# Fitting a helical minibinder to YoeB

The bacterial endoribonuclease YoeB offers a chemically mixed site, where aromatic and aliphatic side chains lie among charged and polar ones. A binder must match the shape of this surface while paying for the water it strips from any polar group.

The target sequence is: MNKHFTDLAWEEYLYWIENDKKTLTRINTLIKDIERNPFKGIGKPEPLKGDLSGYWSRRINQADRLIYAIEGKNESQKIVIVKCKEHY

The starting minibinder, 91 residues long, is: HLSPEEREEAEERSKKVLKLFVLAAKAIARTFKEQEALDRATAAHMEVLDGYLADGRKATPAEVHQALKEALERAGLRLDLTAPLREVEAQ

Predicted complex (target, then binder):
């Protein structure tokens, strides 16, 4: 499944590369699990509501969340990562 | 079995490699403005980084530079990372 990071999500991902390898590893593990099971699995996946309807959250740690959506169908399906640091 | 000196050497090597990944990520964002090319470059970067972390952070900066070049080429992309490599090796 292809992956797209928004500009903000990519900046947050770079923060983890530079500052916290354990958190970076956790994020990568979550992304792999999303590729296998977009809406179930590790990190207590939850659908978001209101203005974020259509997005999902998985827990990176106590303070940080991975916020994502699944876009497209079949072979065009991709993970859109919009945030990977702090809460929404 | 790593001695204290070998552990310090491994940590310094890992710092250089992680800096190379940061510099490469910045170069990717600067270079690829079209969404499809950017997404392919990002995926190549993540593939190499994930492999590096999973393999116990053993690769050298030069080995990671080569892996990034190859992953980008497999994605149909070119990005010259020679200056980033020189920068981290000069530390």
């Amino acid at each position: 499944m292809n992956k797209h990071f928004t500009d903000l999500a990519w900046e947050e991902y770079l923060y983890w590369i530079e500052n916290d390898k354990k958190t970076l590893t956790r994020i990568n593990t979550l992304i792999k699990d999303i590729e296998r099971n977009p809406f179930k699995g590790i990190g207590k996946p939850e659908p978001l509501k209101g203005d974020l309807s259509g997005y999902w959250s998985r827990r990176i740690n106590q303070a940080d969340r991975l916020i994502y959506a699944i876009e497209g169908k079949n072979e065009s399906q991709k993970i859109v990562i919009v945030k990977c640091k702090e809460h929404y | 079995h790593l001695s204290p000196e070998e552990r310090e050497e491994a940590e310094e090597r890992s710092k250089k490699v992680l800096k190379l990944f940061v510099l490469a990520a910045k170069a990717i964002a600067r270079t690829f403005k079209e969404q499809e090319a950017l997404d392919r470059a990002t995926a190549a970067h993540m593939e190499v980084l994930d492999g590096y972390l999973a393999d116990g952070r053993k690769a050298t900066p030069a080995e990671v530079h080569q892996a990034l070049k190859e992953a980008l080429e497999r994605a149909g992309l070119r990005l010259d990372l020679t200056a980033p490599l020189r920068e981290v090796e000069a530390q």

All structures and binding outcomes here come from computational prediction, not from measurement.

At the start, binder helix 1 lays Leu18, Val22 and Ala25 along the target stretch from Trp10 to Lys21. Binder helix 2 runs from target His4, past Phe5, Trp10 and Tyr13, to Leu24 and Lys32, and the loop after it reaches target Lys21. Every change is made in the binder, and each variant is compared with the incumbent, the best design so far.

## The Trp10 patch and its polar flanks

Changing Ala25 to Leu gives a large predicted loss. In the incumbent, this helix 1 alanine rests against target Trp10 and Leu14, whereas the leucine variant has no reliably modelled binding mode. A likely reason is that the helices approach too closely to admit a branched side chain.

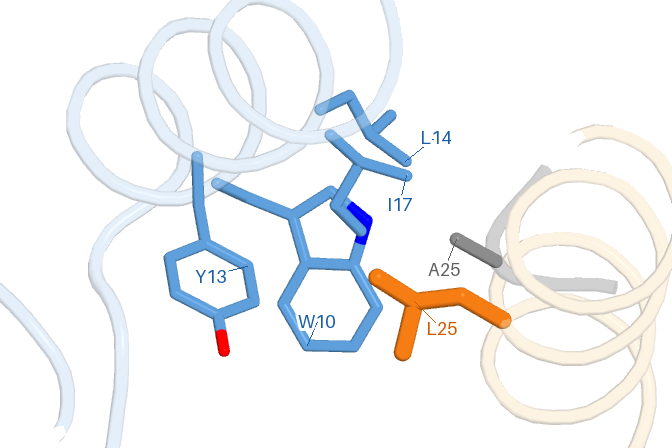
Binder Ala25 to Leu is shown with the old side chain in gray, the new one in orange, and target Trp10, Tyr13, Leu14 and Ile17 in blue. Here and below, any dashes link polar atoms that lie close in one sampled model; the discussion ignores those that don't recur across predictions.

Asp39 to Trp, on helix 2, is computed to be unfavorable. The aspartate both touches target His4 and forms a hydrogen bond to it. Tryptophan keeps the contact but loses the bond, suggesting that a broad ring does not make up for a well-placed polar group here.

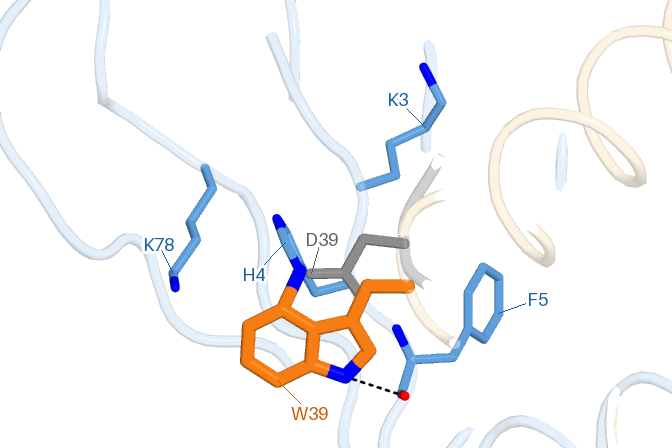
Binder Asp39 to Trp is shown with target Lys3, His4, Phe5 and Lys78.

Farther along helix 2, Asp50 to Gln is predicted to be neutral. The salt bridge to target Lys32 disappears, and the glutamine lies against target Asn28 instead. An uncharged but polar amide apparently serves about as well as the short acid. The incumbent keeps its aspartate.

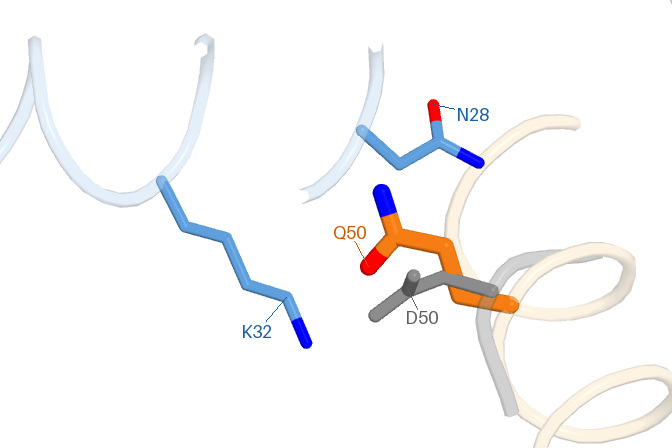
Binder Asp50 to Gln appears beside target Asn28 and Lys32.

At the same position, Asp50 to Leu is predicted to be strongly deleterious. Leucine cannot pair with target Lys32, and the binder's placement becomes uncertain. Since glutamine gives up that salt bridge without a penalty, the trouble probably lies in putting a branched, nonpolar group among polar neighbors.

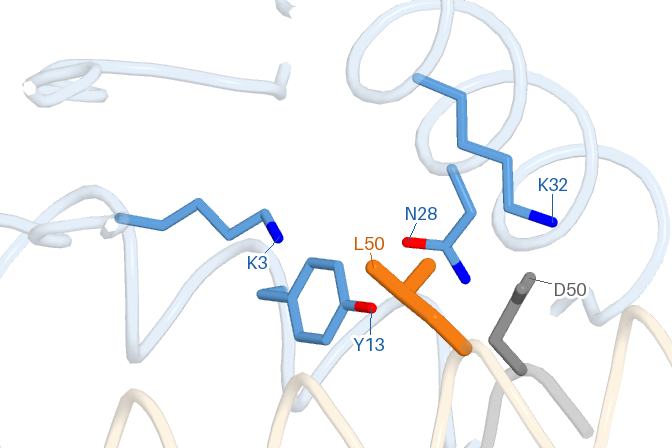
Binder Asp50 to Leu is drawn with target Lys3, Tyr13, Asn28 and Lys32.

Combining Ala25 to Leu with Asp50 to Glu brings a large predicted loss. The original residues meet target Trp10 and Leu14 at one site and Lys32 at the other, but this variant yields no dependable complex. Leu25 alone has a similar effect, so we learn little about the glutamate.

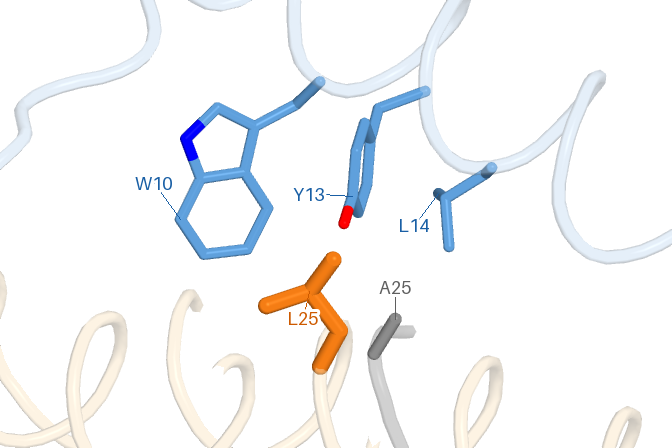
Binder Ala25 to Leu is shown against target Trp10, Tyr13 and Leu14.

His45 to Arg is computed to be highly unfavorable. This helix 2 histidine leans on target Trp10, and with arginine the model cannot place the binder with confidence. A compact ring may suit the indole surface better than a long, charged chain that needs to stay hydrated.

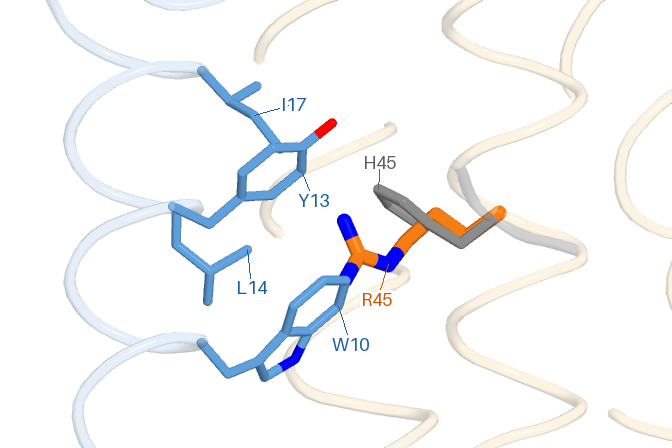
Binder His45 to Arg, laid onto the earlier design's pose, is shown with target Trp10, Tyr13, Leu14 and Ile17.

On helix 1, Val22 to Glu gives a predicted loss. Valine contacts target Ile17 and Glu18, while the glutamate variant has no well-defined position on the target. Plausibly the carboxylate is a poor partner for the nonpolar isoleucine and is also repelled by the neighboring acid.

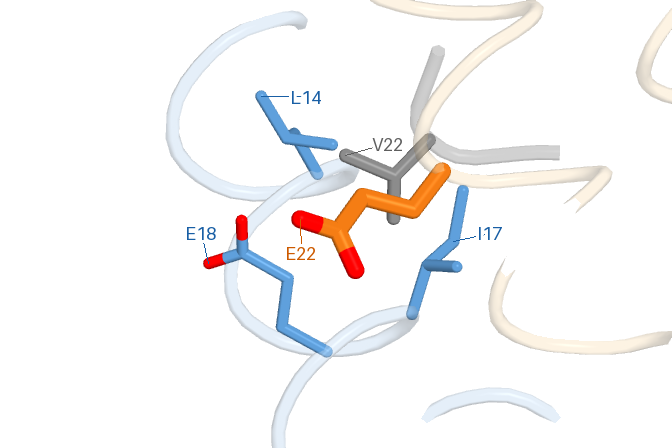
Binder Val22 to Glu appears with target Leu14, Ile17 and Glu18.

Asp39 to Glu is computed to be neutral. The longer acid still touches target His4, but trades the hydrogen bond there for a salt bridge with target Lys78. The two interactions seem to be worth about the same, and the change is not carried forward.

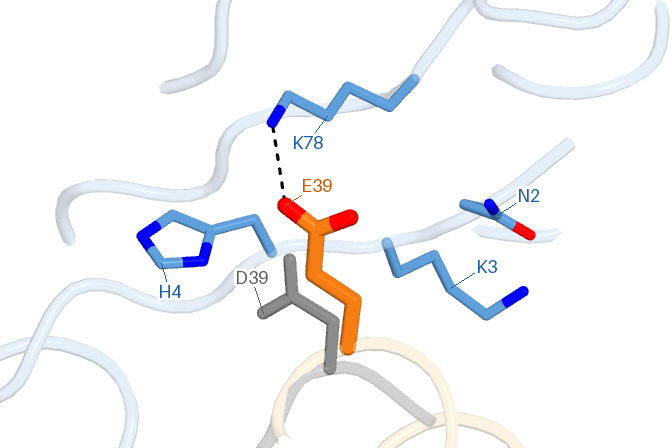
Binder Asp39 to Glu is drawn with target Asn2, Lys3, His4 and Lys78.

Asp50 to Met is predicted to be deleterious. Methionine lies along target Asn28 and Lys32, but the salt bridge is gone. Taken with glutamine and leucine, this suggests that the position prefers polarity, with flexible methionine easier to accommodate than leucine. The starting design remains the incumbent.

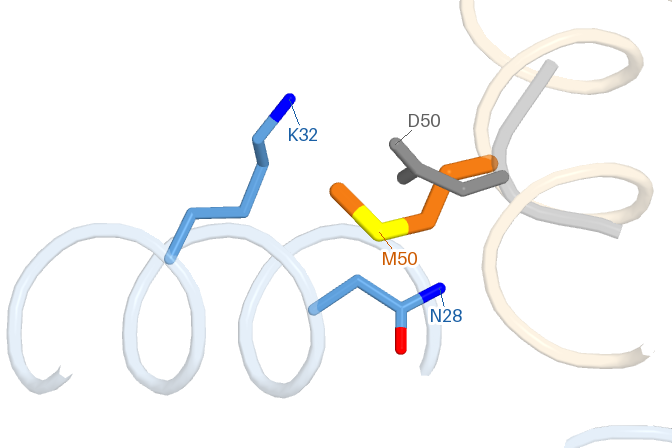
Binder Asp50 to Met is shown beside target Asn28 and Lys32.

## Around target Lys21 and Lys32

In the loop after helix 2, Arg57 to Glu gives a large predicted gain. Arginine rests against target Lys21, bringing two positive charges together. Glutamate keeps the contact and forms a salt bridge, so one change probably both removes a repulsion and adds an attraction. This variant becomes the incumbent.

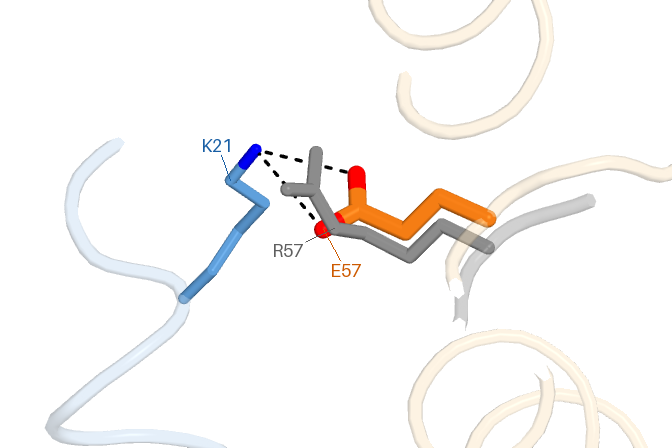
Binder Arg57 to Glu is shown with target Lys21.

Ala29 to Gly together with Glu57 to Arg is computed to be strongly unfavorable. Arginine again sets a like charge beside target Lys21, and position 29 on helix 1 gives up its glancing contact with target Trp10. Elsewhere, binder Met46 reaches target Ile31, while the incumbent's hydrogen bond from the Ala25 backbone to target Trp10 is lost. The charge reversal could account for the result, leaving the effect of Gly29 unknown.

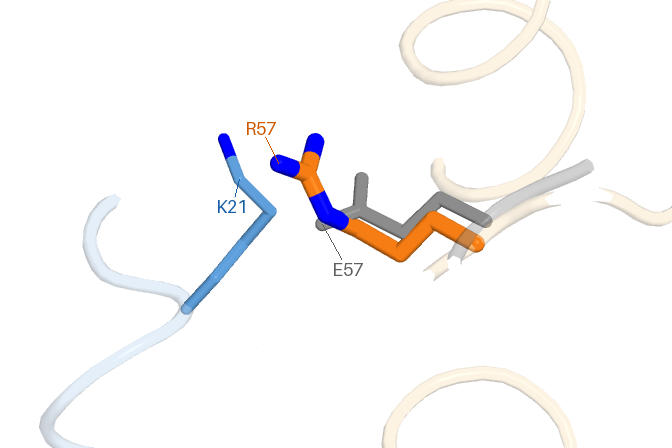
Binder Glu57 to Arg appears next to target Lys21.

Glu36 to Asp with Asp50 to Glu, both on helix 2, is predicted to be beneficial. Position 36 has no lasting contact with the target in either form. Glu50 retains the salt bridge to target Lys32 and also meets Asn28. Meanwhile binder Lys19 gains a salt bridge to target Glu18, and binder Leu53 leaves target Leu24. The reach of glutamate is an attractive explanation, but neither change is tested alone. Both pass into the new incumbent.

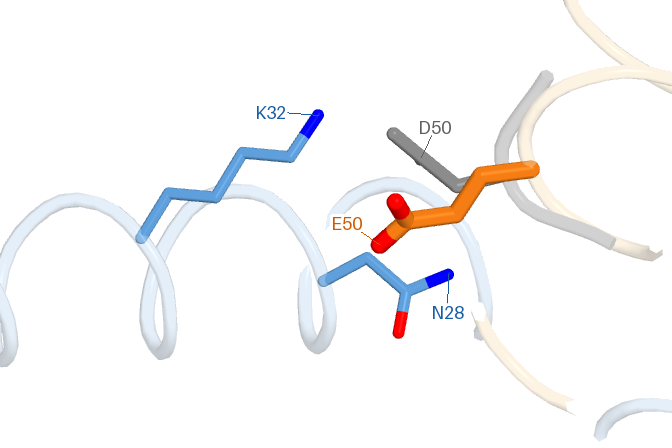
Binder Asp50 to Glu is drawn with target Asn28 and Lys32.

## The nonpolar face and its rim

Leu49 to Arg produces a large predicted loss. From helix 2, leucine nestles among target Tyr13, Ile17 and Leu24, and with arginine no convincing complex emerges. Burying a charge among these largely nonpolar side chains is likely to be costly.

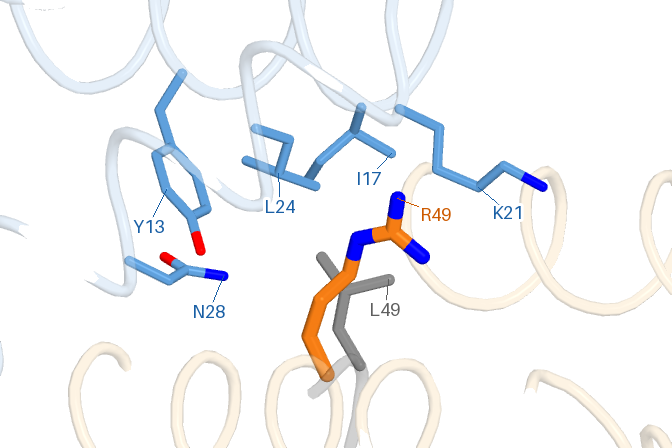
Binder Leu49 to Arg is shown with target Tyr13, Ile17, Lys21, Leu24 and Asn28.

Glu57 to Val is computed to be unfavorable. Valine only grazes target Lys21 and cannot form the salt bridge, although binder Leu53 regains its contact with target Leu24. This suggests that glutamate contributes an attraction of its own, beyond relieving the repulsion of arginine.

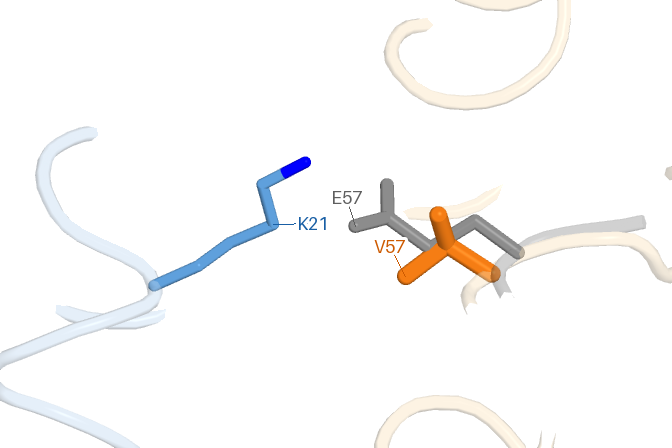
Binder Glu57 to Val appears beside target Lys21.

Changing Met46 to Leu on helix 2 gives a predicted loss. Both side chains touch target Lys3, Phe5 and Tyr13, so the local contacts do not explain the difference. Binder Lys19 loses its salt bridge to target Glu18 and binder Leu53 meets target Leu24, which may reflect a small shift in how the binder sits.

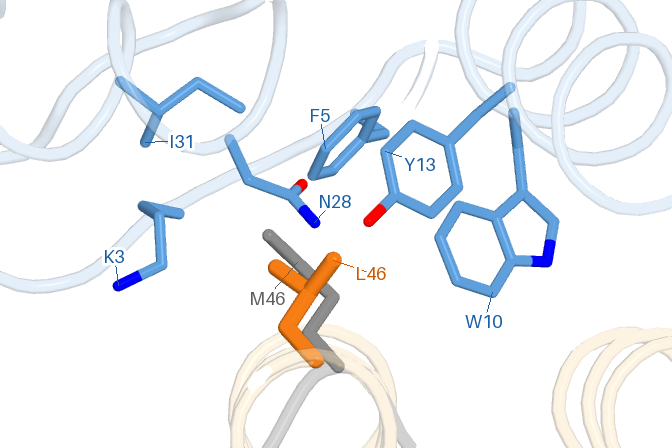
Binder Met46 to Leu is drawn with target Lys3, Phe5, Trp10, Tyr13, Asn28 and Ile31.

Leu18 to Tyr, on helix 1, is predicted to be neutral. Leucine contacts target Ile17 and Lys21, whereas tyrosine keeps only Lys21. Binder Val22 picks up target Leu14, and the salt bridge between binder Lys19 and target Glu18 breaks. These differences appear to cancel, and the incumbent retains leucine.

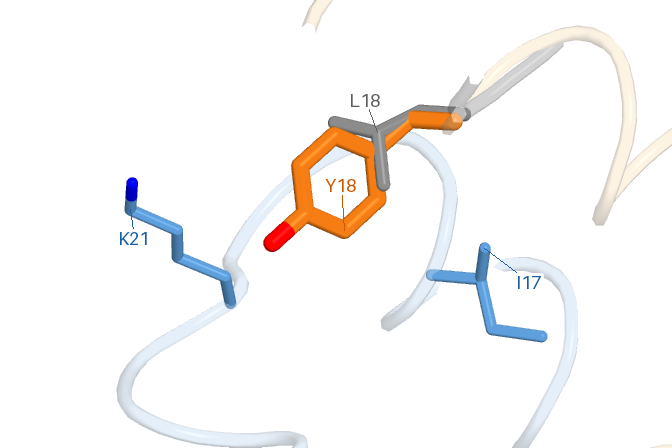
Binder Leu18 to Tyr is shown with target Ile17 and Lys21.

Ala25 to Gly gives a large predicted gain and is carried forward. The alanine's packing against target Trp10 and Leu14 is lost, but the backbone hydrogen bond to Trp10 persists, and binder Phe21 now meets target Ile17. Glycine usually costs a helix some stability, yet here removing the methyl group may let the helices settle closer together. That reading also fits the large predicted loss with leucine.

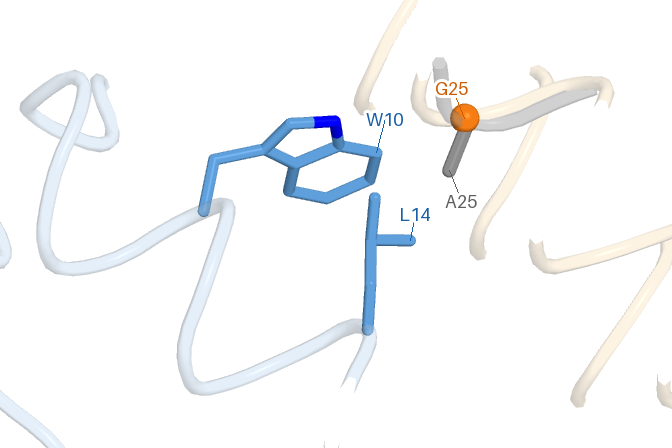
Binder Ala25 to Gly appears with target Trp10 and Leu14.

## The interface as a whole

The best design overall carries Ala25 to Gly, Glu36 to Asp, Asp50 to Glu and Arg57 to Glu. It shows a large predicted gain over the start, and its interface is modelled with confidence.

Its sequence is: HLSPEEREEAEERSKKVLKLFVLAGKAIARTFKEQDALDRATAAHMEVLEGYLADGEKATPAEVHQALKEALERAGLRLDLTAPLREVEAQ

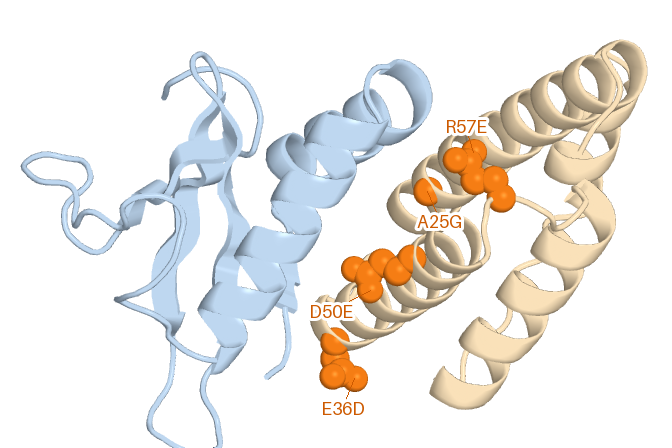
The whole final complex is shown with the target in pale blue, the binder in pale orange, and the side chains that differ from the start as orange spheres.

At the center of the site, the predictions favor a close, largely nonpolar fit. Binder position 25 does best as glycine, with its backbone bonded to target Trp10, while binder Thr42, His45 and Met46 gather around the same indole. Met46 also covers target Lys3, Phe5 and Tyr13, and is preferred to leucine. Binder Leu18, Phe21, Val22 and Leu49 surround target Ile17, and tyrosine is tolerated at position 18.

At the rim, the predictions favor acids facing the target's lysines. The clearest case is binder Glu57 opposite target Lys21. Binder position 50 suits a polar residue near target Asn28 and Lys32, with glutamate in the best design, and position 39 accepts either acid near target His4 and Lys78. Binder Lys19 supplies the opposite pairing with target Glu18.

The binder features computed to be unfavorable are bulk at position 25, glutamate at 22, arginine at 45, 49 or 57, and hydrophobic replacements for the acids at 39, 50 and 57.